The target is a phytoene/squalene synthase family protein from Microbacteriaceae.

Target sequence: MSAPHPVKAAARLSLYDRVAEETASIVIRRYSTSFGLASRLLGPGVRQNVENIYALVRVADEIVDGAAEQAGMDVPGAGRVLDALERETEQAMEHGFSANLVVHAFALTAREVSFGSELTAQFFESMLMDLRHKLLDQASFERYVYGSAEVVGLMLL

Starting minibinder: NIFDILDEEDVKKIKKFLDENPEVRYDFIRHLFYAFRLLSQGFIEEAEKELRKMLQALKDYVNQ

Modelled complex:
Amino acid sequence: MSAPHPVKAAARLSLYDRVAEETASIVIRRYSTSFGLASRLLGPGVRQNVENIYALVRVADEIVDGAAEQAGMDVPGAGRVLDALERETEQAMEHGFSANLVVHAFALTAREVSFGSELTAQFFESMLMDLRHKLLDQASFERYVYGSAEVVGLMLL
Amino acid sequence: NIFDILDEEDVKKIKKFLDENPEVRYDFIRHLFYAFRLLSQGFIEEAEKELRKMLQALKDYVNQ
Repeated sequence: MSAPHPVKAAARLSLYDRVAEETASIVIRRYSTSFGLASRLLGPGVRQNVENIYALVRVADEIVDGAAEQAGMDVPGAGRVLDALERETEQAMEHGFSANLVVHAFALTAREVSFGSELTAQFFESMLMDLRHKLLDQASFERYVYGSAEVVGLMLL
Repeated sequence: NIFDILDEEDVKKIKKFLDENPEVRYDFIRHLFYAFRLLSQGFIEEAEKELRKMLQALKDYVNQ
């Protein structure tokens, strides 16, 4: 039942860790100039953690209403991809590794800040609801988007 | 762009304020993600409005 202990005091980042964090930073830079500029109002450590979380959120957004749909994936298929992303994320948080660089960088943050799977489960449930309700009106969509933003805020409190 | 309302001194004051006030930093991060989710889903004007309101409020507070 017990989760593994988070890594205390940062060990020197491996090359793989640094590449994963650079990947997260690239995702932000390429997908949102406004987010990238706004994140510069944060101190460098907090900024990297925000970027690592943002990159995972962005990948989930692409599954829900982006690249997955453009590739021809239907809603049940996107749901399975989202579930797989959640499982990989939880495993990476527990073991400190993922072959998905975005998930790996996210796990570095989760272990450093010491938040657990309860918050990630709430986030992924919110994304699943967005996927299931993307045919609804704009007001319903905005409500679900607000919920996922709230969970991300709690991750870094 | 929406960050034209902040000069270099505003940025320095806001960075210091956020560094020193975790609850405000939490609200900033939460609103940033909210605006980003709106932008990624095509609600561009709404996202920019949210960001501008947030930045203006921070600017006003640190300059009072």

All structures and binding effects here are computed predictions, not experimental findings.

Is binding tighter or looser after S40A, in the binder's second helix? Looser, by prediction. S40 hydrogen-bonds to the target's D61. Alanine rests against target R58 and D61 and makes a backbone hydrogen bond to R58, but in a different pose. The missing hydroxyl probably matters.

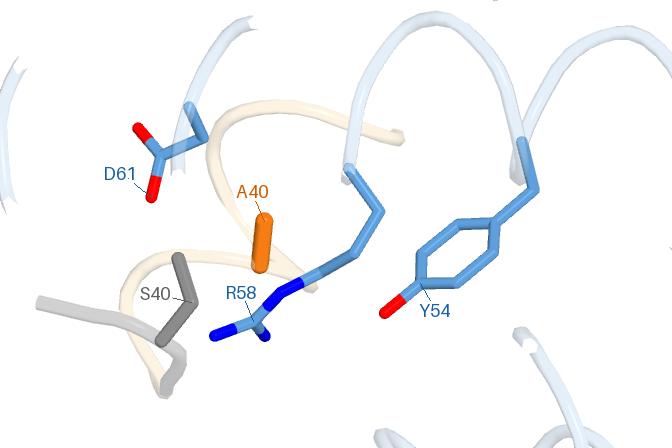
S40A beside target Y54, R58 and D61, with the old side chain gray, the new one orange and target residues blue. Each close-up shows one of several predicted models, with close polar atoms joined by dashes; the text counts only contacts that most of the models share.

Does the mutant with L18Y, F28H and S40V enhance affinity, reduce it or leave it alone? It reduces predicted affinity. Binder L18 and F28 both meet the target's L41, with F28 also reaching A38 and L42; neither replacement holds a steady contact. V40 trades the hydrogen bond for contact with target Y54, V57, R58 and D61, and the pose differs. Lost hydrophobic packing is a plausible cause, though no single change can be blamed.

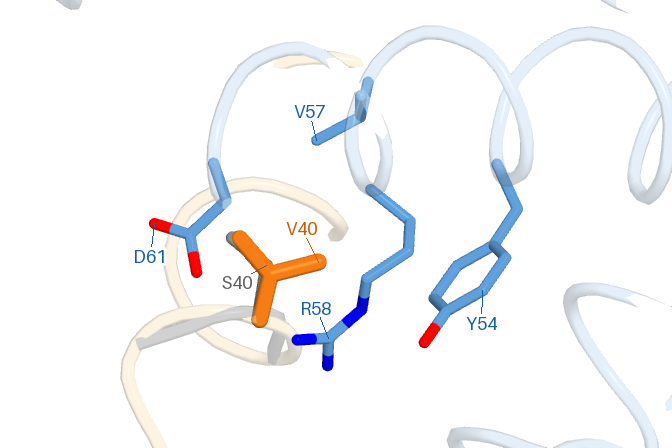
S40V with target Y54, V57, R58 and D61, the old binder overlaid on the new pose.

What does I2H, in the binder's opening loop, do to affinity? The model lowers it. Neither isoleucine nor histidine touches the target steadily, yet the binder sits differently. The contacts don't explain this result.

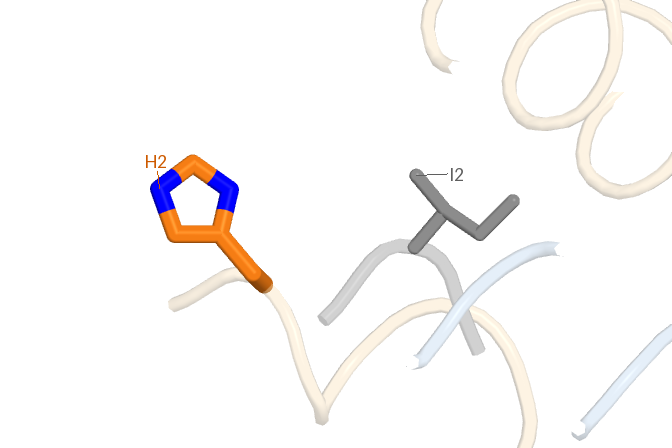
I2H, the old binder overlaid on the new pose, with no target residue near enough to draw.

Is the binder weaker or stronger with R37I? Weaker, as modelled. From the second helix, R37 forms salt bridges with target D61 and D130, hydrogen-bonds to S148 and lies against M127 and V145. Isoleucine keeps only V145, and the pose shifts. This acidic site appears to need a long, positively charged partner.

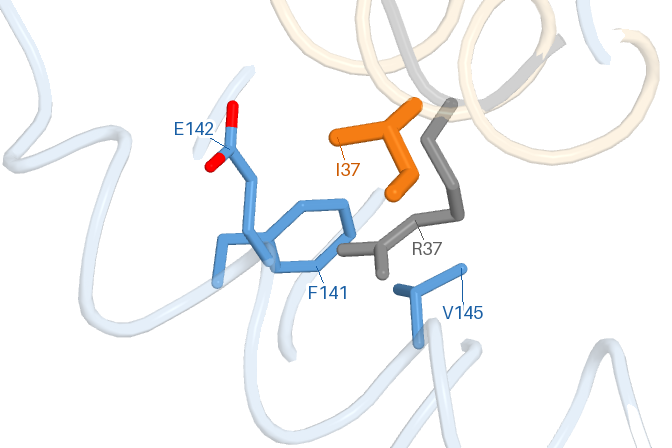
R37I with target F141, E142 and V145, the old binder overlaid on the new pose.

What's the verdict on F3L? Favourable: predicted binding improves. In the opening loop, F3 touches target S34, L37 and A38. Leucine keeps just L37, while the binder's I2 now reaches S34. A smaller hydrophobic side chain may let the loop settle more comfortably. This mutant becomes the incumbent, the design to beat.

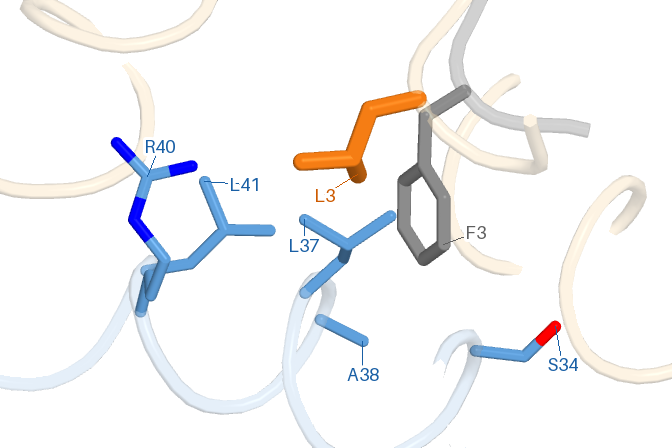
F3L among target S34, L37, A38, R40 and L41.

Is Y26N worth pursuing? No, it is expected to bind worse. Early in the second helix, Y26 hydrogen-bonds to target E150 and covers G153, L154 and L157. Asparagine leaves all of these for target V113 as the pose shifts. A small polar side chain seems poorly suited to that largely nonpolar patch.

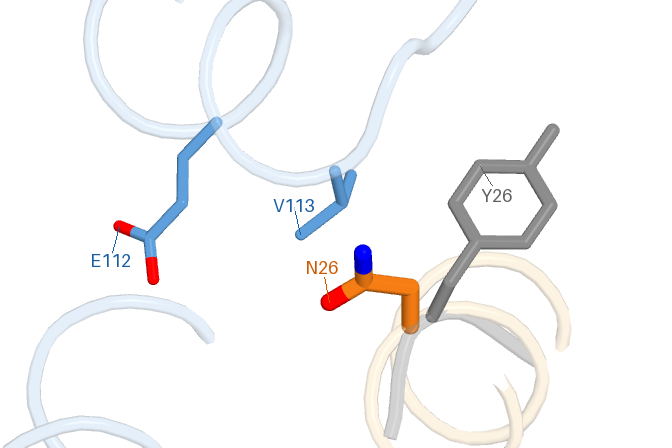
Y26N with target E112 and V113, the old binder overlaid on the new pose.

Does N1A tighten or loosen binding? The prediction is far looser. The binder's N1 only grazes target L37, yet with alanine the model cannot place the binder reliably. So faint a contact does not account for so large a drop.

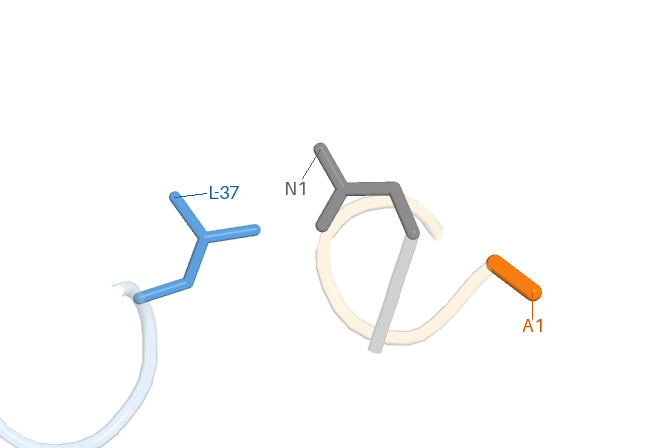
N1A near target L37, the mutant overlaid on the earlier design's pose.

How would you categorise L18Y, F36Y and L55E together? Affinity-reducing, in the model. This time Y18 preserves the contact with target L41. Binder F36 lies against target F35, Y54, V57 and R58; tyrosine loses V57 but adds S32 and a hydrogen bond to R58. In the third helix, E55 loses leucine's faint contact with L41. A charge near that hydrophobic surface may be costly, but the effects cannot be separated.

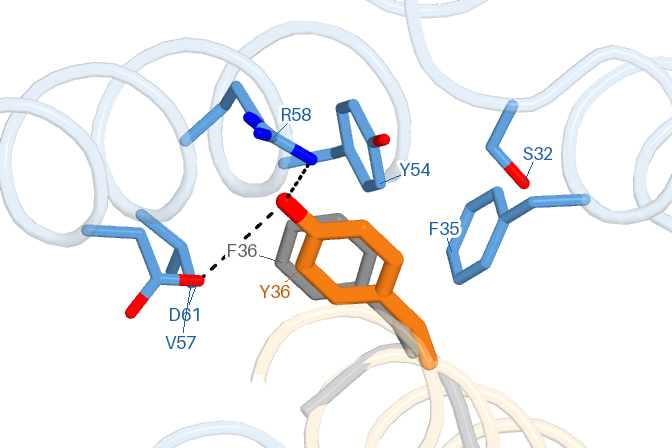
F36Y among target S32, F35, Y54, V57, R58 and D61.

What happens to affinity with L3D? Predicted affinity falls sharply. The binder's L3 rests on target L37, whereas aspartate merely brushes T33 and L37. The pose shifts, and binder Y26 loses target E150 and G153. Since both phenylalanine and leucine fare better, position 3 appears to need a hydrophobic side chain.

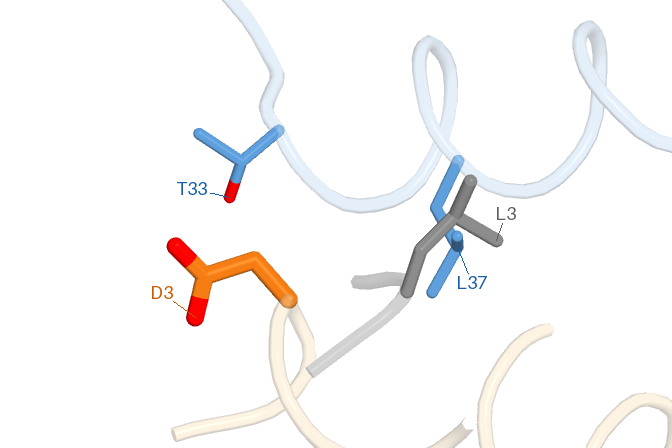
L3D with target T33 and L37, the old binder overlaid on the new pose.

Weaker or stronger with I2P? Much weaker, by prediction. In the incumbent, I2 touches target S34; with proline, no dependable placement emerges. Proline restricts the backbone and could distort the loop, although the earlier loss with histidine suggests that isoleucine itself contributes something.

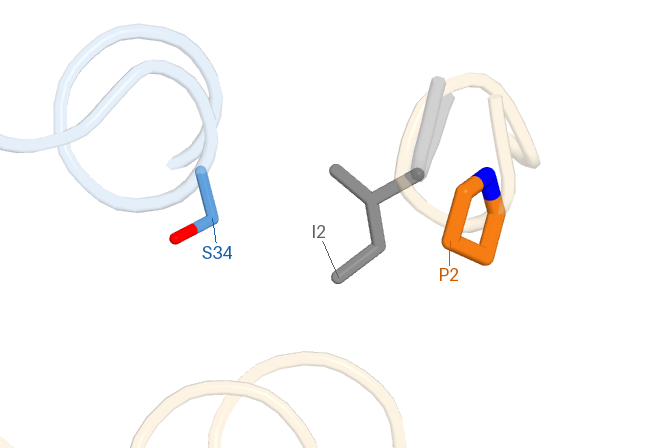
I2P beside target S34.

Where does L39H come out? Ahead, with better computed binding. Near the end of the second helix, L39 scarcely reaches target S32, while histidine settles against target F35. Binder E48 also gains a hydrogen bond to target S34, and binder R37 and S40 nestle against D61. Contact between the two rings may help seat the helix. L39H joins F3L in the incumbent.

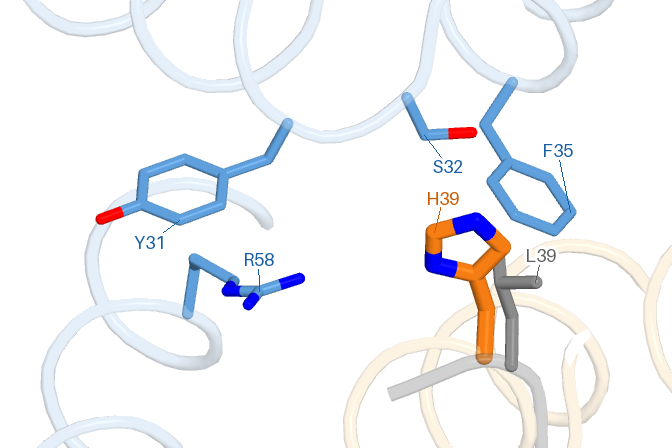
L39H among target Y31, S32, F35 and R58.

Is the mutant with R30I, Q41K and Y61R worth pursuing? Not for binding, which is predicted to stay about the same. Isoleucine gives up R30's salt bridge with target E150 and hydrogen bond to Y146. K41 stays against target F141 and swaps a hydrogen bond to D61 for a salt bridge with D130. Binder position 61 has no steady contact either way. Gain and loss may cancel, and the incumbent stays.

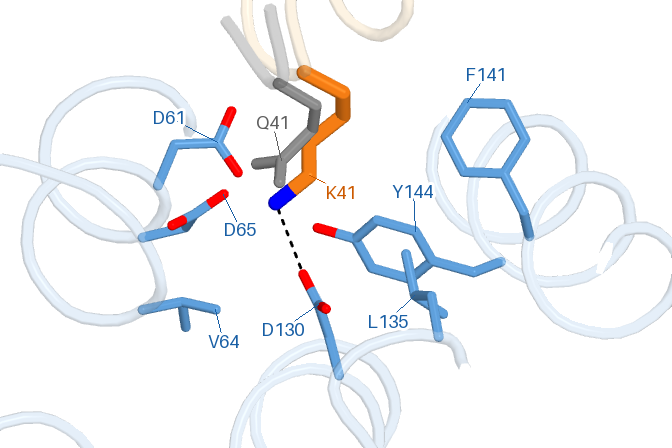
Q41K among target residues including D61, D130 and F141.

Tighter or looser after L32M? Neither, really, in the model. In the second helix, L32 touches target F35 and S39; methionine keeps both and adds A38. One flexible hydrophobic side chain seems to serve as well as the other, and leucine remains.

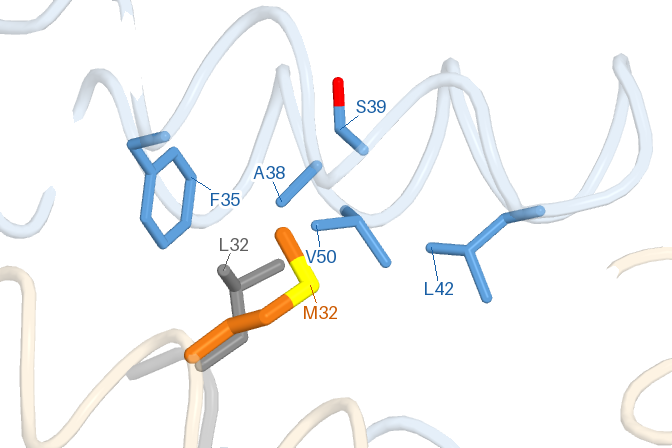
L32M among target F35, A38, S39, L42 and V50.

Which category fits K13R? Affinity-neutral, as computed. Neither side chain at this first-helix position engages the target steadily, and the charge is conserved, so little effect is unsurprising. The change is not kept.

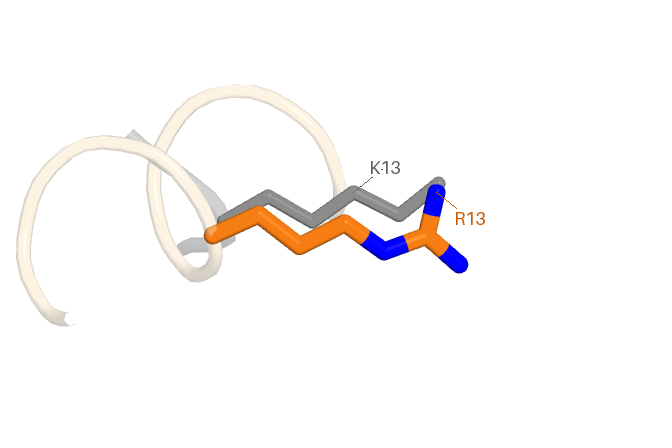
K13R, with no target residue near enough to draw.

What do F33R, Y34T and L51M do to affinity? They greatly reduce it, the model predicts. Binder F33 fills a hydrophobic pocket of target V50, I53, Y54, V57, A149 and V152. Arginine moves out to G153 and L157, hydrogen-bonding to the G153 backbone. T34 loses tyrosine's hold on target V145 and Y146, while M51 keeps target S34 and F35 and adds A38. The pose shifts. Vacating the pocket is a likely cause, though F33R is not tested alone.

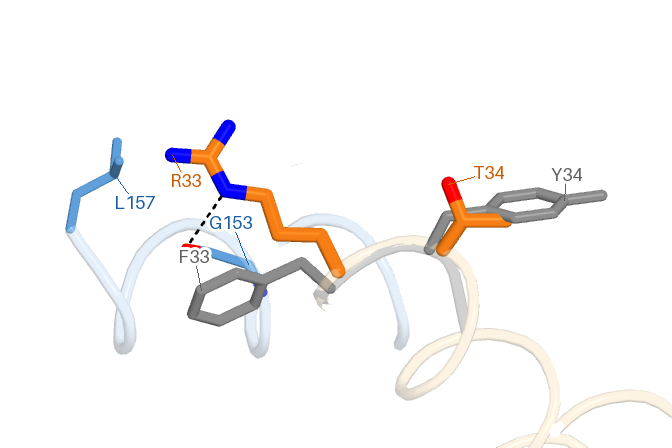
F33R and Y34T with target G153 and L157, the old binder overlaid on the new pose.

Is the binder weaker or stronger with Y26V? Neither, by prediction, so tyrosine stays. Valine loses the hydrogen bond to target E150 and the contact with L154, but still covers G153 and L157. Set beside Y26N, this suggests that nonpolar cover matters more here than the hydrogen bond.

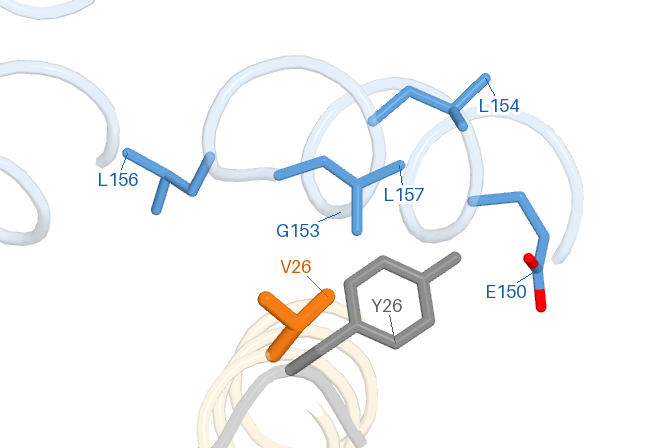
Y26V among target E150, G153, L154, L156 and L157.

What's the verdict on V11K, E46R and L55I? Favourable, with stronger predicted binding. Binder E46 has no steady contact in the incumbent, and in the starting design it sits near the like-charged target E142. Arginine forms a salt bridge with that residue. K11 touches target L41 as valine does, presumably through its hydrocarbon stem, and I55 only skims target A38 and L41. The charge reversal is an appealing explanation, but it is not isolated. All three changes are kept.

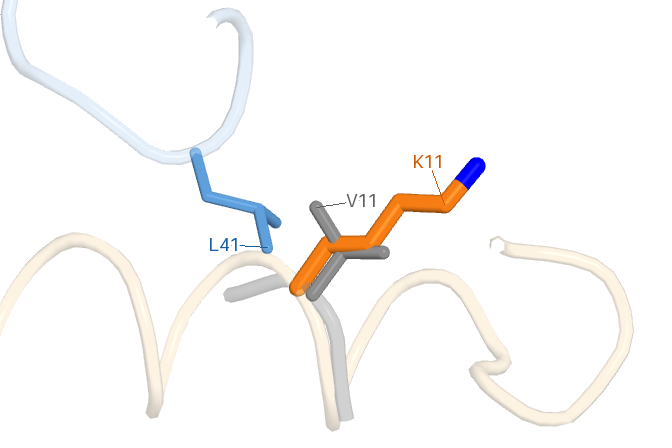
V11K beside target L41.

The best design overall carries F3L, V11K, L39H, E46R and L55I. It is predicted to bind far better than the start, with a confidently modelled interface.

Final sequence: NILDILDEEDKKKIKKFLDENPEVRYDFIRHLFYAFRLHSQGFIERAEKELRKMIQALKDYVNQ

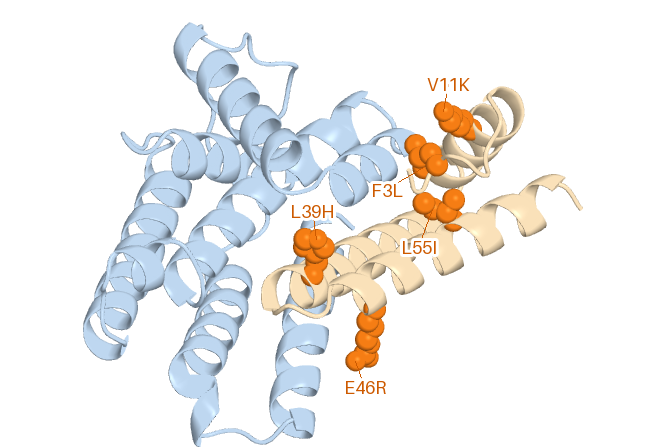
The final complex, with the target pale blue, the binder pale orange and the changed side chains as orange spheres.

What does this target want from a binder? The predictions favor a second helix with a hydrophobic centre: F33 in the pocket around target V50, Y54 and V152, supported by binder I29, Y34 and F36. They favor nonpolar cover for target L37, L41 and L42, supplied by binder L3, I14, L18 and F28. Binder position 26 takes tyrosine or valine against target G153 and L157, and position 32 takes leucine or methionine. Histidine beats leucine at 39, although its contact with target F35 does not persist in the final model.

Around this core, the predictions favor polar partners for the target's acids: binder R37 for D61 and D130, the S40 hydroxyl for D61 and, less certainly, R46 for E142. They argue against a charge at binder position 3, asparagine at 26, stripping the polar groups from 37 or 40, and replacing the aromatic pair at 33 and 34. They also favor keeping the binder's N1 and I2, where changes weaken predicted binding more than their modest contacts would suggest.